# Tuning an antibody Fv against a HicB-like antitoxin

The binder covers a patch where a polar, acidic loop meets short stretches of strand. The target is a bacterial protein containing a HicB-like antitoxin domain.

Target sequence: MKDSARYIKIVEWNQEDQCFVGQCPGIIGPCCHGDNETEVYDELCRIVEEWLEIAKKENKKLPPPTIGKNIAKQLTKSA

Starting Fv: VH: EVQLQQSGAELVKPGASVKLSCTASGFDIIDHAMHWVKQRPEQGLEWIGRIVPRFGDTKYDPKFQGKATITADTSSNTAYLQLSSLTSEDTAVYYCARLYEDNYWGQGTTLTVSS VL: DIVLTQSQKFMSTSVGDRVSVTCKASQNIYNYLAWYQQKPGQSPKALIYSATNRYSGVPDRFTGSGSGTDFTLTISNVQSEDLAEYFCQQSDQLPFTFGGGTKLEIK

Modelled complex:
């Protein structure tokens, strides 16, 4: 399992920007965009993988995993 | 306090180009889409386009493609509208704005294109 | 492009009256509709976002209603300072478009 799989990636339509925006909480804020949702997700995955490779090369402690927090249920409850 | 301060009125000749500015205070433009709107009495309000300064991404109404160029400088917190090949049809008031839930308009810049 | 139609170009009323300005969209725009007030010589001022939500500092006599294709701005207890032009604007999709405006005159 890749380290990048431990971090929830978010791609959503940004109504203000009128495009999809990708971010990865705990790793990097808004960092990629576009009109094609799947392309933005692919780019986000590459950015997160690069970020983690740099962090390991610099012997930095990786951020806590964001998976397993029941995020989908929390979104449904607040909606 | 959020403000959008636009550059002063312009009187220009047909065929020239002009660059209008919009400087934001009270927020960083890197975080918000910045829009430009044209107003003429007989044609009302027309959306020109917007920039997402974080990404430098621009989108335009097809009517303004090739006429308008929108840029931003996040270090000066300023958005720009460049209009090229000016004609009398470009005589208007031009507004910069944030056009979402947080909604703010600049004071407008009057452009007059006259021979 | 999404066309916003304000069928009344001009409206006349008196202080204390109730008036409604309508806006019809050429397709479903959900609740992505804003209302603006523009007084002579001034830039537009936002009154309503998301069809029904009043901006801070806007008097509660201004009420937005509707969704989908039919939207209404209602001004209750009209005041003399409400003399202005009122526009709707959609933000569902680009290009953003504006209604043609409704000029409210106070007798």
């Amino acid at each position: 399992m890749k380290d990048s799989a431990r971090y929830i990636k978010i791609v959503e339509w940004n109504q203000e920007d009128q495009c999809f925006v990708g971010q990865c909480p705990g790793i990097i804020g808004p960092c990629c965009h576009g009109d094609n949702e799947t392309e933005v997700y692919d780019e986000l995955c590459r950015i997160v993988e690069e970020w983690l490779e740099i962090a390991k090369k610099e012997n930095k402690k990786l951020p806590p995993p964001t998976i397993g927090k029941n995020i989908a249920k929390q979104l449904t409850k607040s909606a | 306090e959020v403000q959008l301060q636009q550059s002063g009125a312009e009187l220009v000749k047909p065929g020239a180009s002009v660059k209008l500015s919009c400087t934001a205070s009270g927020f960083d433009i890197i975080d918000h889409a910045m829009h430009w709107v044209k107003q003429r009495p007989e044609q009302g309000l027309e959306w020109i386009g917007r920039i997402v300064p974080r990404f430098g991404d621009t989108k335009y109404d097809p009517k303004f493609q090739g006429k308008a160029t929108i840029t931003a400088d996040t270090s000066s917190n300023t958005a720009y509208l460049q209009l090229s090949s000016l004609t009398s049809e470009d005589t208007a008031v031009y507004y910069c704005a944030r056009l979402y839930e947080d909604n703010y308009w600049g004071q407008g810049t009057t452009l007059t294109v006259s021979s | 492009d999404i066309v916003l139609t304000q069928s009344q170009k001009f409206m006349s009323t008196s202080v204390g009256d109730r008036v409604s300005v309508t806006c019809k969209a050429s397709q479903n725009i959900y609740n992505y509709l804003a209302w603006y007030q523009q007084k002579p010589g001034q830039s537009p001022k936002a009154l309503i976002y998301s069809a029904t939500n009043r901006y801070s500092g806007v008097p509660d006599r201004f009420t937005g209603s509707g969704s989908g294709t039919d939207f209404t701005l209602t001004i209750s207890n009209v005041q003399s300072e409400d003399l202005a032009e009122y526009f709707c604007q959609q933000s569902d999709q680009l290009p953003f478009t504006f209604g043609g405006g409704t000029k409210l005159e106070i007798k």

HC and LC mark the binder's heavy and light chains, each numbered sequentially as shown. At the start, both chains engage the target from Gln15 to Gln18, while CDR-H2 also reaches target Val21, Pro30 to His33, and Asp35. Every structure and outcome here comes from computation, with nothing measured. Each variant is built from, and compared with, the incumbent, the best design so far.

## 1. HC Phe55→His/HC Lys59→His

What do two histidines do in CDR-H2?

Prediction: Computed binding drops sharply. HC Phe55 lies against target Val21, Cys31, Cys32 and His33, and HC Lys59 forms a salt bridge with target Asp35. The variant cannot be placed reliably, but histidine, polar and mostly neutral, probably replaces neither role well.

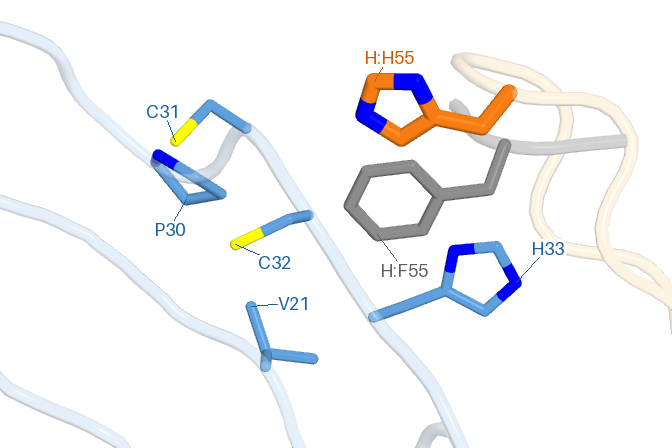
HC Phe55→His is overlaid on the earlier pose, old side chain gray and new orange, with target Val21 and Pro30 to His33 in blue. Here and below, any dashes link polar atoms that lie close in one sampled model; the discussion ignores those that don't recur across predictions.

## 2. HC Arg50→Lys/LC Phe96→Trp

How do swaps that preserve charge and aromaticity fare?

Prediction: This is expected to be a much weaker binder. In the incumbent, HC Arg50 hydrogen-bonds to the backbone of target Asp17, and LC Phe96, in CDR-L3, rests against target Gln18. Shorter reach or extra bulk could be responsible, though the new arrangement is uncertain.

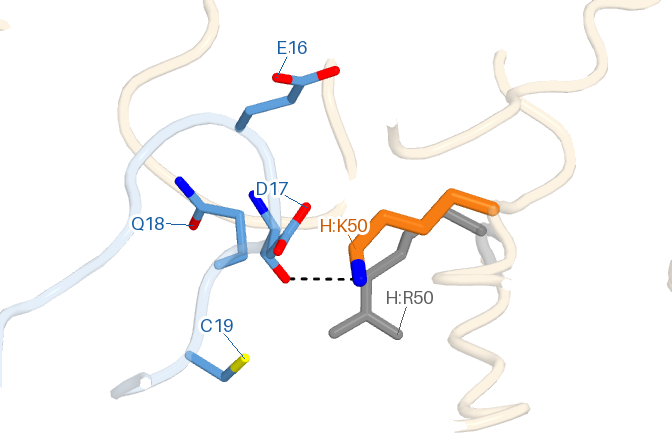
HC Arg50→Lys is shown with target Glu16, Asp17, Gln18 and Cys19.

## 3. HC Phe55→Ser/LC Ser91→His/LC Phe96→Gln

What if two phenylalanines turn polar and a serine grows?

Prediction: The variant is inferior by the score. It removes the rings that meet the target's strands and Gln18, plausibly costing packing. LC Ser91 bonds to target Gln15 and Gln18 through its backbone; without a dependable structure, the histidine's effect is unknown.

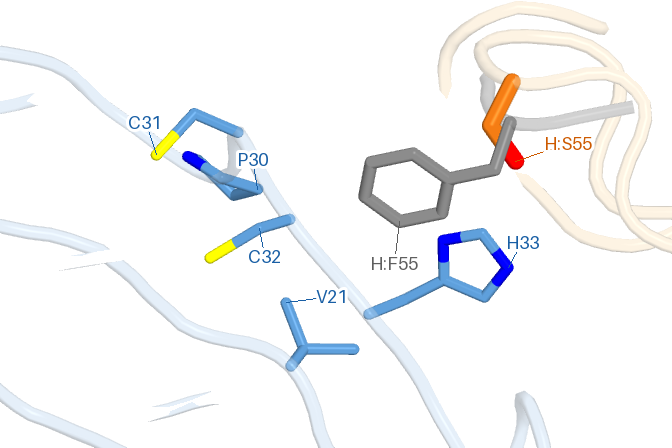
HC Phe55→Ser is overlaid on the earlier pose beside target Val21 and Pro30 to His33.

## 4. HC Ala33→Ser/HC Arg54→Tyr

What comes of adding hydroxyl groups to CDR-H1 and CDR-H2?

Prediction: Computed binding goes up, and both mutations are carried forward. HC Ser33 keeps alanine's backbone hydrogen bond and packing with target Glu16 and adds a hydrogen bond to target Asp17. HC Tyr54 touches target Pro30, as arginine does, and also bonds to its backbone. Either addition may help, and the binder shifts position too.

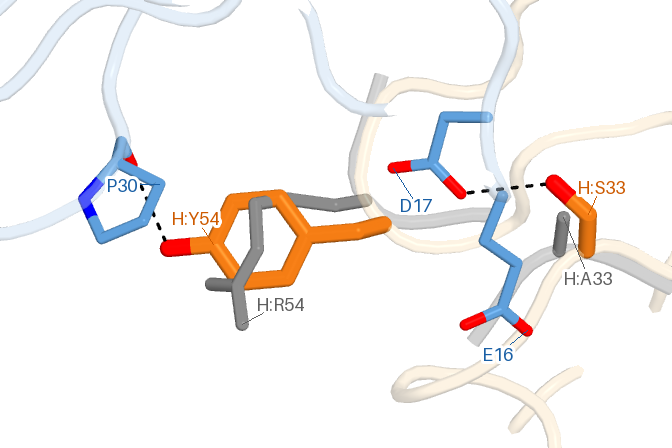
HC Ala33→Ser/HC Arg54→Tyr appear with target Glu16, Asp17 and Pro30.

## 5. HC Ser33→Glu/HC Tyr54→Leu/LC Tyr32→His

How does an added acid fare alongside two tyrosine replacements?

Prediction: The mutations are predicted to destabilize the complex greatly, and its geometry is unresolved. Glutamate would bring negative charge near target Glu16 and Asp17, while leucine has no side-chain donor for the backbone of target Pro30. Histidine may also disturb LC Tyr32's packing against target Gln15.

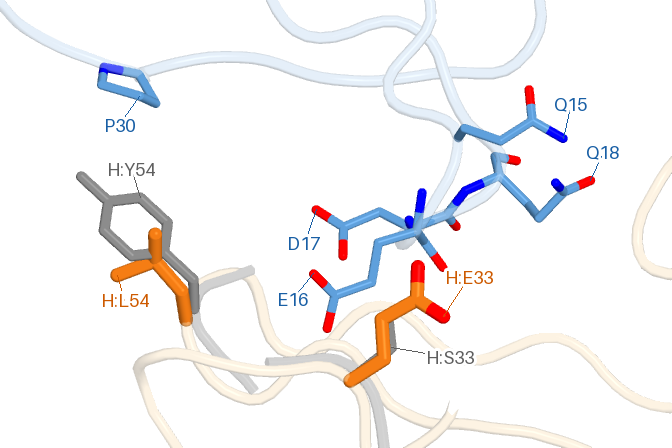
HC Ser33→Glu/HC Tyr54→Leu are overlaid on the earlier pose with target Gln15 to Gln18 and Pro30.

## 6. HC Phe55→Trp/LC Ile29→Val/LC Gln93→Ser

What follows from a larger CDR-H2 ring and two smaller LC side chains?

Prediction: The variant is expected to be a stronger binder and becomes the incumbent. HC Trp55 still covers target Pro30 to His33, although it leaves target Val21, and HC Asp57 loses its hydrogen bond to target His33. Before and after, LC position 29 has no lasting target contact and LC position 93 only grazes target Gln18. The broader ring may fit better, but its contribution is not isolated.

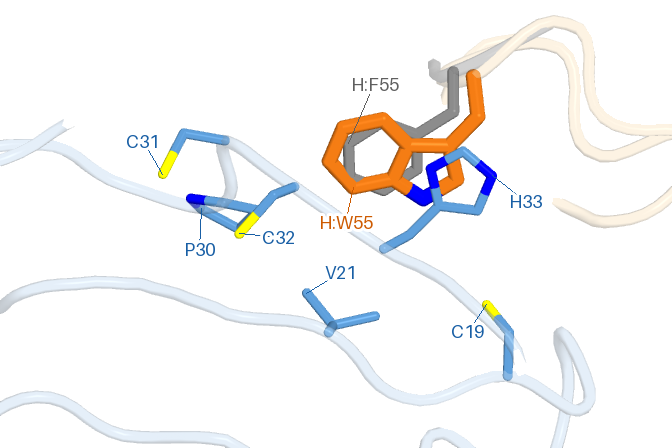
HC Phe55→Trp is shown with target Cys19, Val21 and Pro30 to His33.

## 7. HC Tyr54→Ala

What happens when this CDR-H2 side chain shrinks to a methyl group?

Prediction: Computed binding falls steeply. Alanine loses both the packing and the hydrogen bond at target Pro30, and a new bond from HC Lys59 to the backbone of target Gln18 does not compensate. This single mutation suggests that the tyrosine is an anchor.

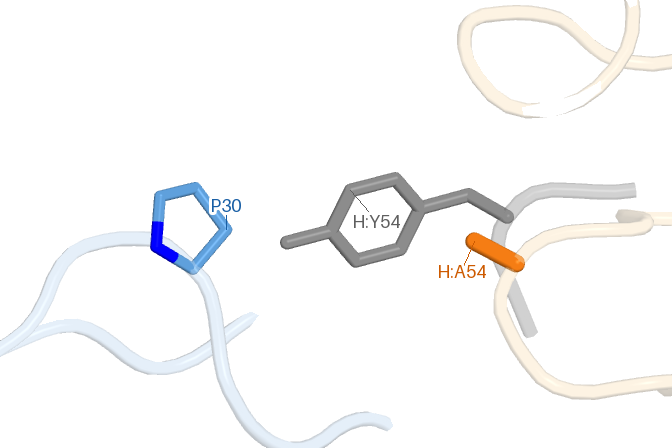
HC Tyr54→Ala appears beside target Pro30.

## 8. HC Trp55→Asp/HC Asp57→Ala/LC Asp92→Leu

What if an acid moves within CDR-H2 and another leaves CDR-L3?

Prediction: The result is far inferior by the score, with no trustworthy placement. A small charged group probably cannot replace tryptophan across target Pro30 to His33. Also at risk are HC Asp57's contact with target His33 and LC Asp92's backbone bonds to target Gln15 and Gln18.

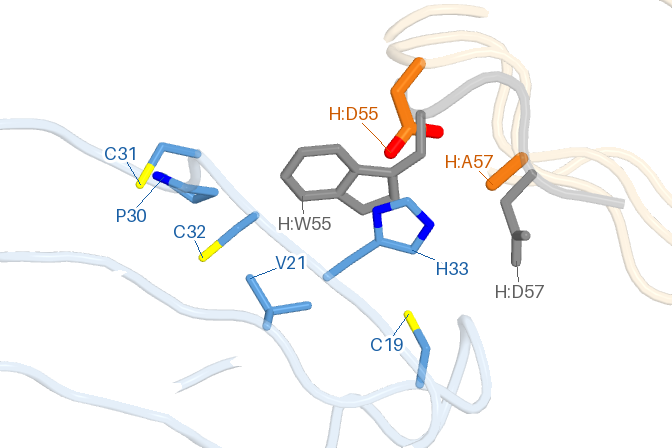
HC Trp55→Asp/HC Asp57→Ala are overlaid on the earlier pose with target Cys19, Val21 and Pro30 to His33.

## 9. HC Trp55→Phe/LC Ser93→Gln

What does restoring two starting residues do?

Prediction: Computed binding goes down. Phenylalanine regains target Val21, HC Asp57 again bonds to target His33, and HC Ser33 gains packing against target Glu16, but LC Asp92 loses its backbone bond to target Gln18. LC position 93 remains marginal, so tryptophan is the likelier source of variant 6's gain, though the two mutations are never separated.

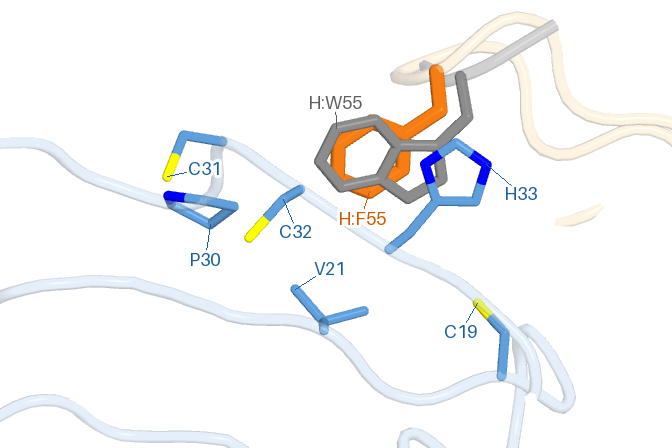
HC Trp55→Phe is shown with target Cys19, Val21 and Pro30 to His33.

## 10. LC Leu94→His

How does a polar ring compare with leucine in CDR-L3?

Prediction: A weaker binder is expected. Both residues lie against target Gln18, but only leucine also makes a backbone hydrogen bond to it. The side chain may therefore help position the loop's main chain.

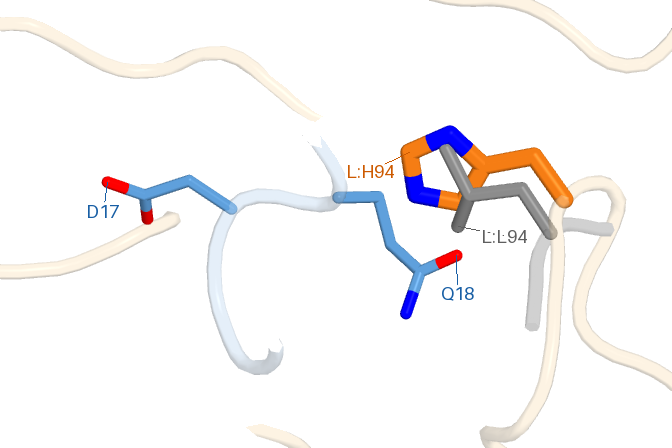
LC Leu94→His appears with target Asp17 and Gln18.

## 11. HC Tyr100→Leu/LC Tyr32→Thr

What if CDR-H3 and CDR-L1 each trade a tyrosine for something smaller?

Prediction: The pair is predicted to destabilize the complex severely. Leucine retains contact with target Gln15 and Glu16, but threonine scarcely reaches Gln15. Although HC His32 gains packing against target Glu16, backbone bonds vanish from LC Asp92 to target Gln15 and Gln18 and from LC Leu94 to Gln18. One or both rings may help hold this network in register.

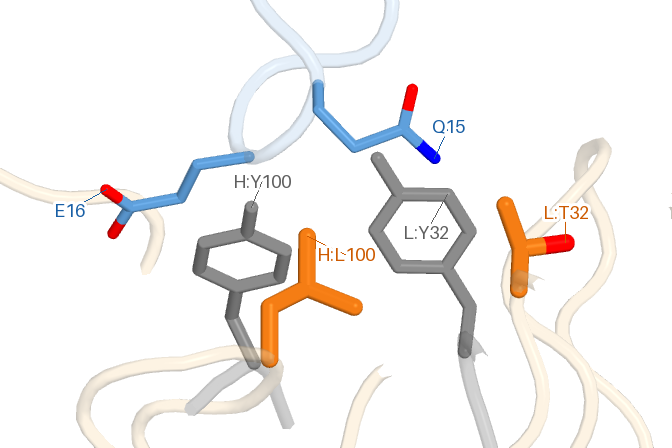
HC Tyr100→Leu/LC Tyr32→Thr are shown with target Gln15 and Glu16.

## 12. HC Arg50→Lys

How does this CDR-H2 swap behave alone?

Prediction: It is inferior by the score. Lysine preserves the bond to the backbone of target Asp17, and HC Ser33 gains one to the backbone of target Glu16, yet LC Leu94 loses its bond to target Gln18. Arginine's shape seems to matter beyond its charge.

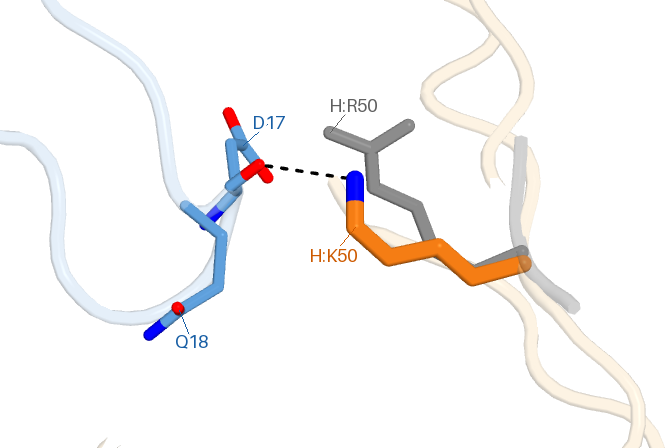
HC Arg50→Lys appears beside target Asp17 and Gln18.

## 13. LC Tyr55→Gln

What does an amide do in place of a CDR-L2 ring?

Prediction: Computed binding rises, making this variant the incumbent. Neither residue contacts the target persistently. HC His32 gains packing against target Glu16, which may reflect an indirect effect, but the contacts give no clear explanation.

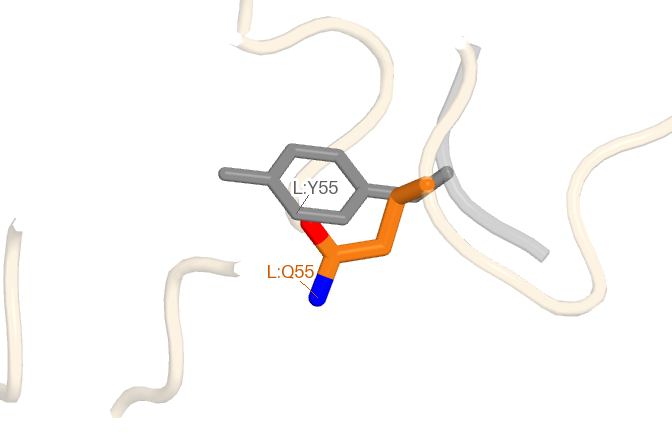
LC Tyr55→Gln is shown with no target residue near enough to draw.

## 14. HC Ser33→Arg/HC Val52→Arg/LC Tyr32→Thr

What do two arginines and a smaller CDR-L1 residue bring?

Prediction: A far weaker binder is expected, and its position is uncertain. HC Ser33 and HC Val52 sit against target Asp17, so arginines may be too bulky despite their complementary charge. Threonine may again give up packing against target Gln15.

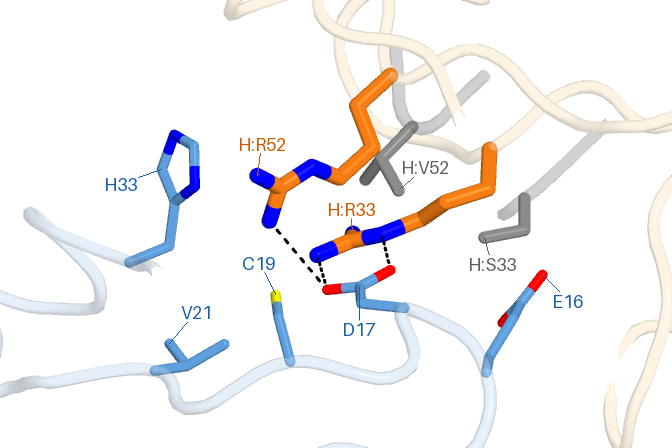
HC Ser33→Arg/HC Val52→Arg appear with target Glu16, Asp17, Cys19, Val21 and His33.

## 15. HC Arg50→Tyr/HC Arg98→Gly/LC Tyr32→Gly

How does a CDR-H2 tyrosine fare with glycines in CDR-H3 and CDR-L1?

Prediction: Computed binding goes down a long way. HC Tyr50 keeps the bond to target Asp17 and adds packing there, while HC Ser33 and HC Asp57 gain bonds to target Glu16 and His33, respectively. However, HC Gly98 loses a faint contact with target Glu16, LC Gly32 leaves target Gln15, and LC Asp92 and LC Leu94 stop bonding to target Gln18. These losses, perhaps with glycine's flexibility, appear to outweigh the gains.

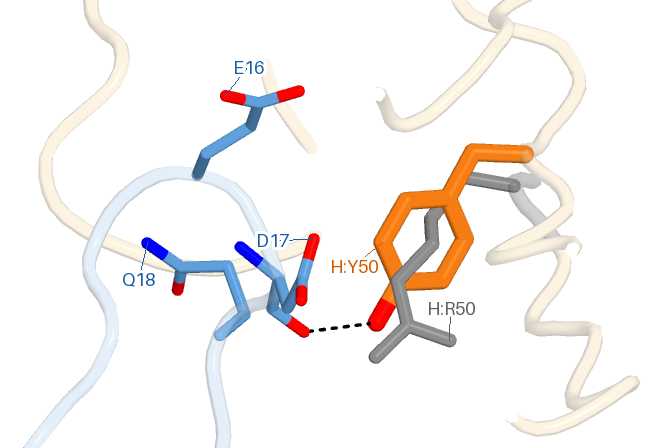
HC Arg50→Tyr is shown with target Glu16, Asp17 and Gln18.

## 16. HC Ser33→Lys/HC Trp55→Ile

What about lysine in CDR-H1 with a branched side chain in CDR-H2?

Prediction: Together they are predicted to destabilize the complex greatly, and no reliable structure emerges. Lysine may crowd serine's site beside target Glu16 and Asp17, and isoleucine probably covers less of target Pro30 to His33.

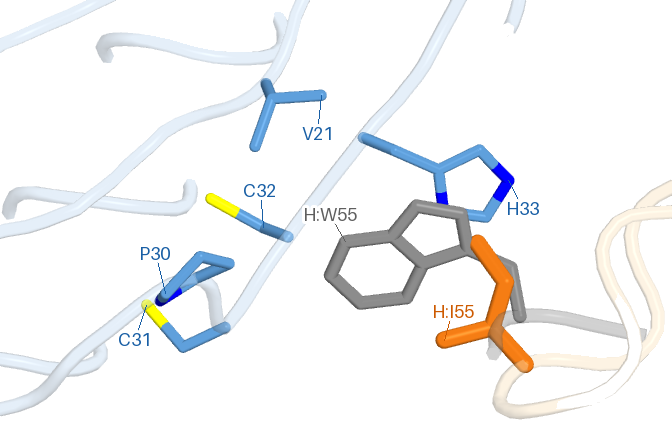
HC Trp55→Ile is overlaid on the earlier pose with target Val21 and Pro30 to His33.

## The final design and what the target favors

Variant 13 is the overall best, far superior to the start by the score, with a confidently predicted interface. It carries HC Ala33→Ser/Arg54→Tyr/Phe55→Trp and LC Ile29→Val/Tyr55→Gln/Gln93→Ser.

Final Fv: VH: EVQLQQSGAELVKPGASVKLSCTASGFDIIDHSMHWVKQRPEQGLEWIGRIVPYWGDTKYDPKFQGKATITADTSSNTAYLQLSSLTSEDTAVYYCARLYEDNYWGQGTTLTVSS VL: DIVLTQSQKFMSTSVGDRVSVTCKASQNVYNYLAWYQQKPGQSPKALIYSATNRQSGVPDRFTGSGSGTDFTLTISNVQSEDLAEYFCQQSDSLPFTFGGGTKLEIK

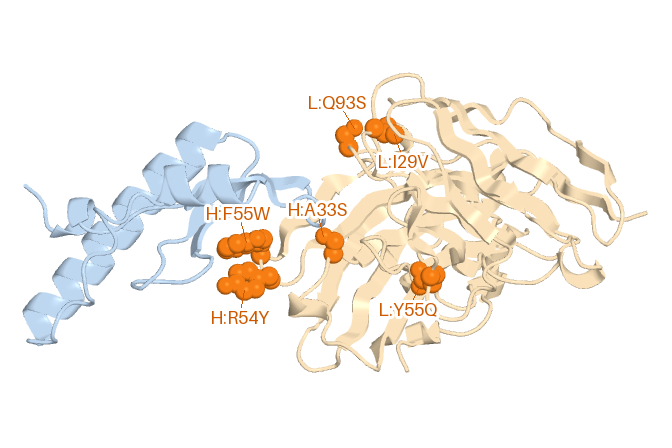
The final complex shows the target in pale blue, the binder in pale orange, and side chains changed from the start as orange spheres.

The predictions favor large aromatics over target Pro30 to His33: HC Tyr54, which a single mutation supports, and probably HC Trp55. HC Lys59 keeps its salt bridge to target Asp35, though it is never tested alone. Near target Glu16 and Asp17, they favor a small hydrogen-bonding residue at HC 33 and arginine over lysine at HC 50.

Around target Gln15 and Gln18, they favor retaining HC Tyr100, LC Tyr32, LC Leu94 and LC Phe96, along with CDR-L3's backbone hydrogen bonds. Away from the target, glutamine is preferred to tyrosine at LC 55.

The predictions discourage stripping interface rings, disturbing the bonds to target Gln18, or placing long charged residues of either sign at HC 33, although much of that evidence comes from combined mutations.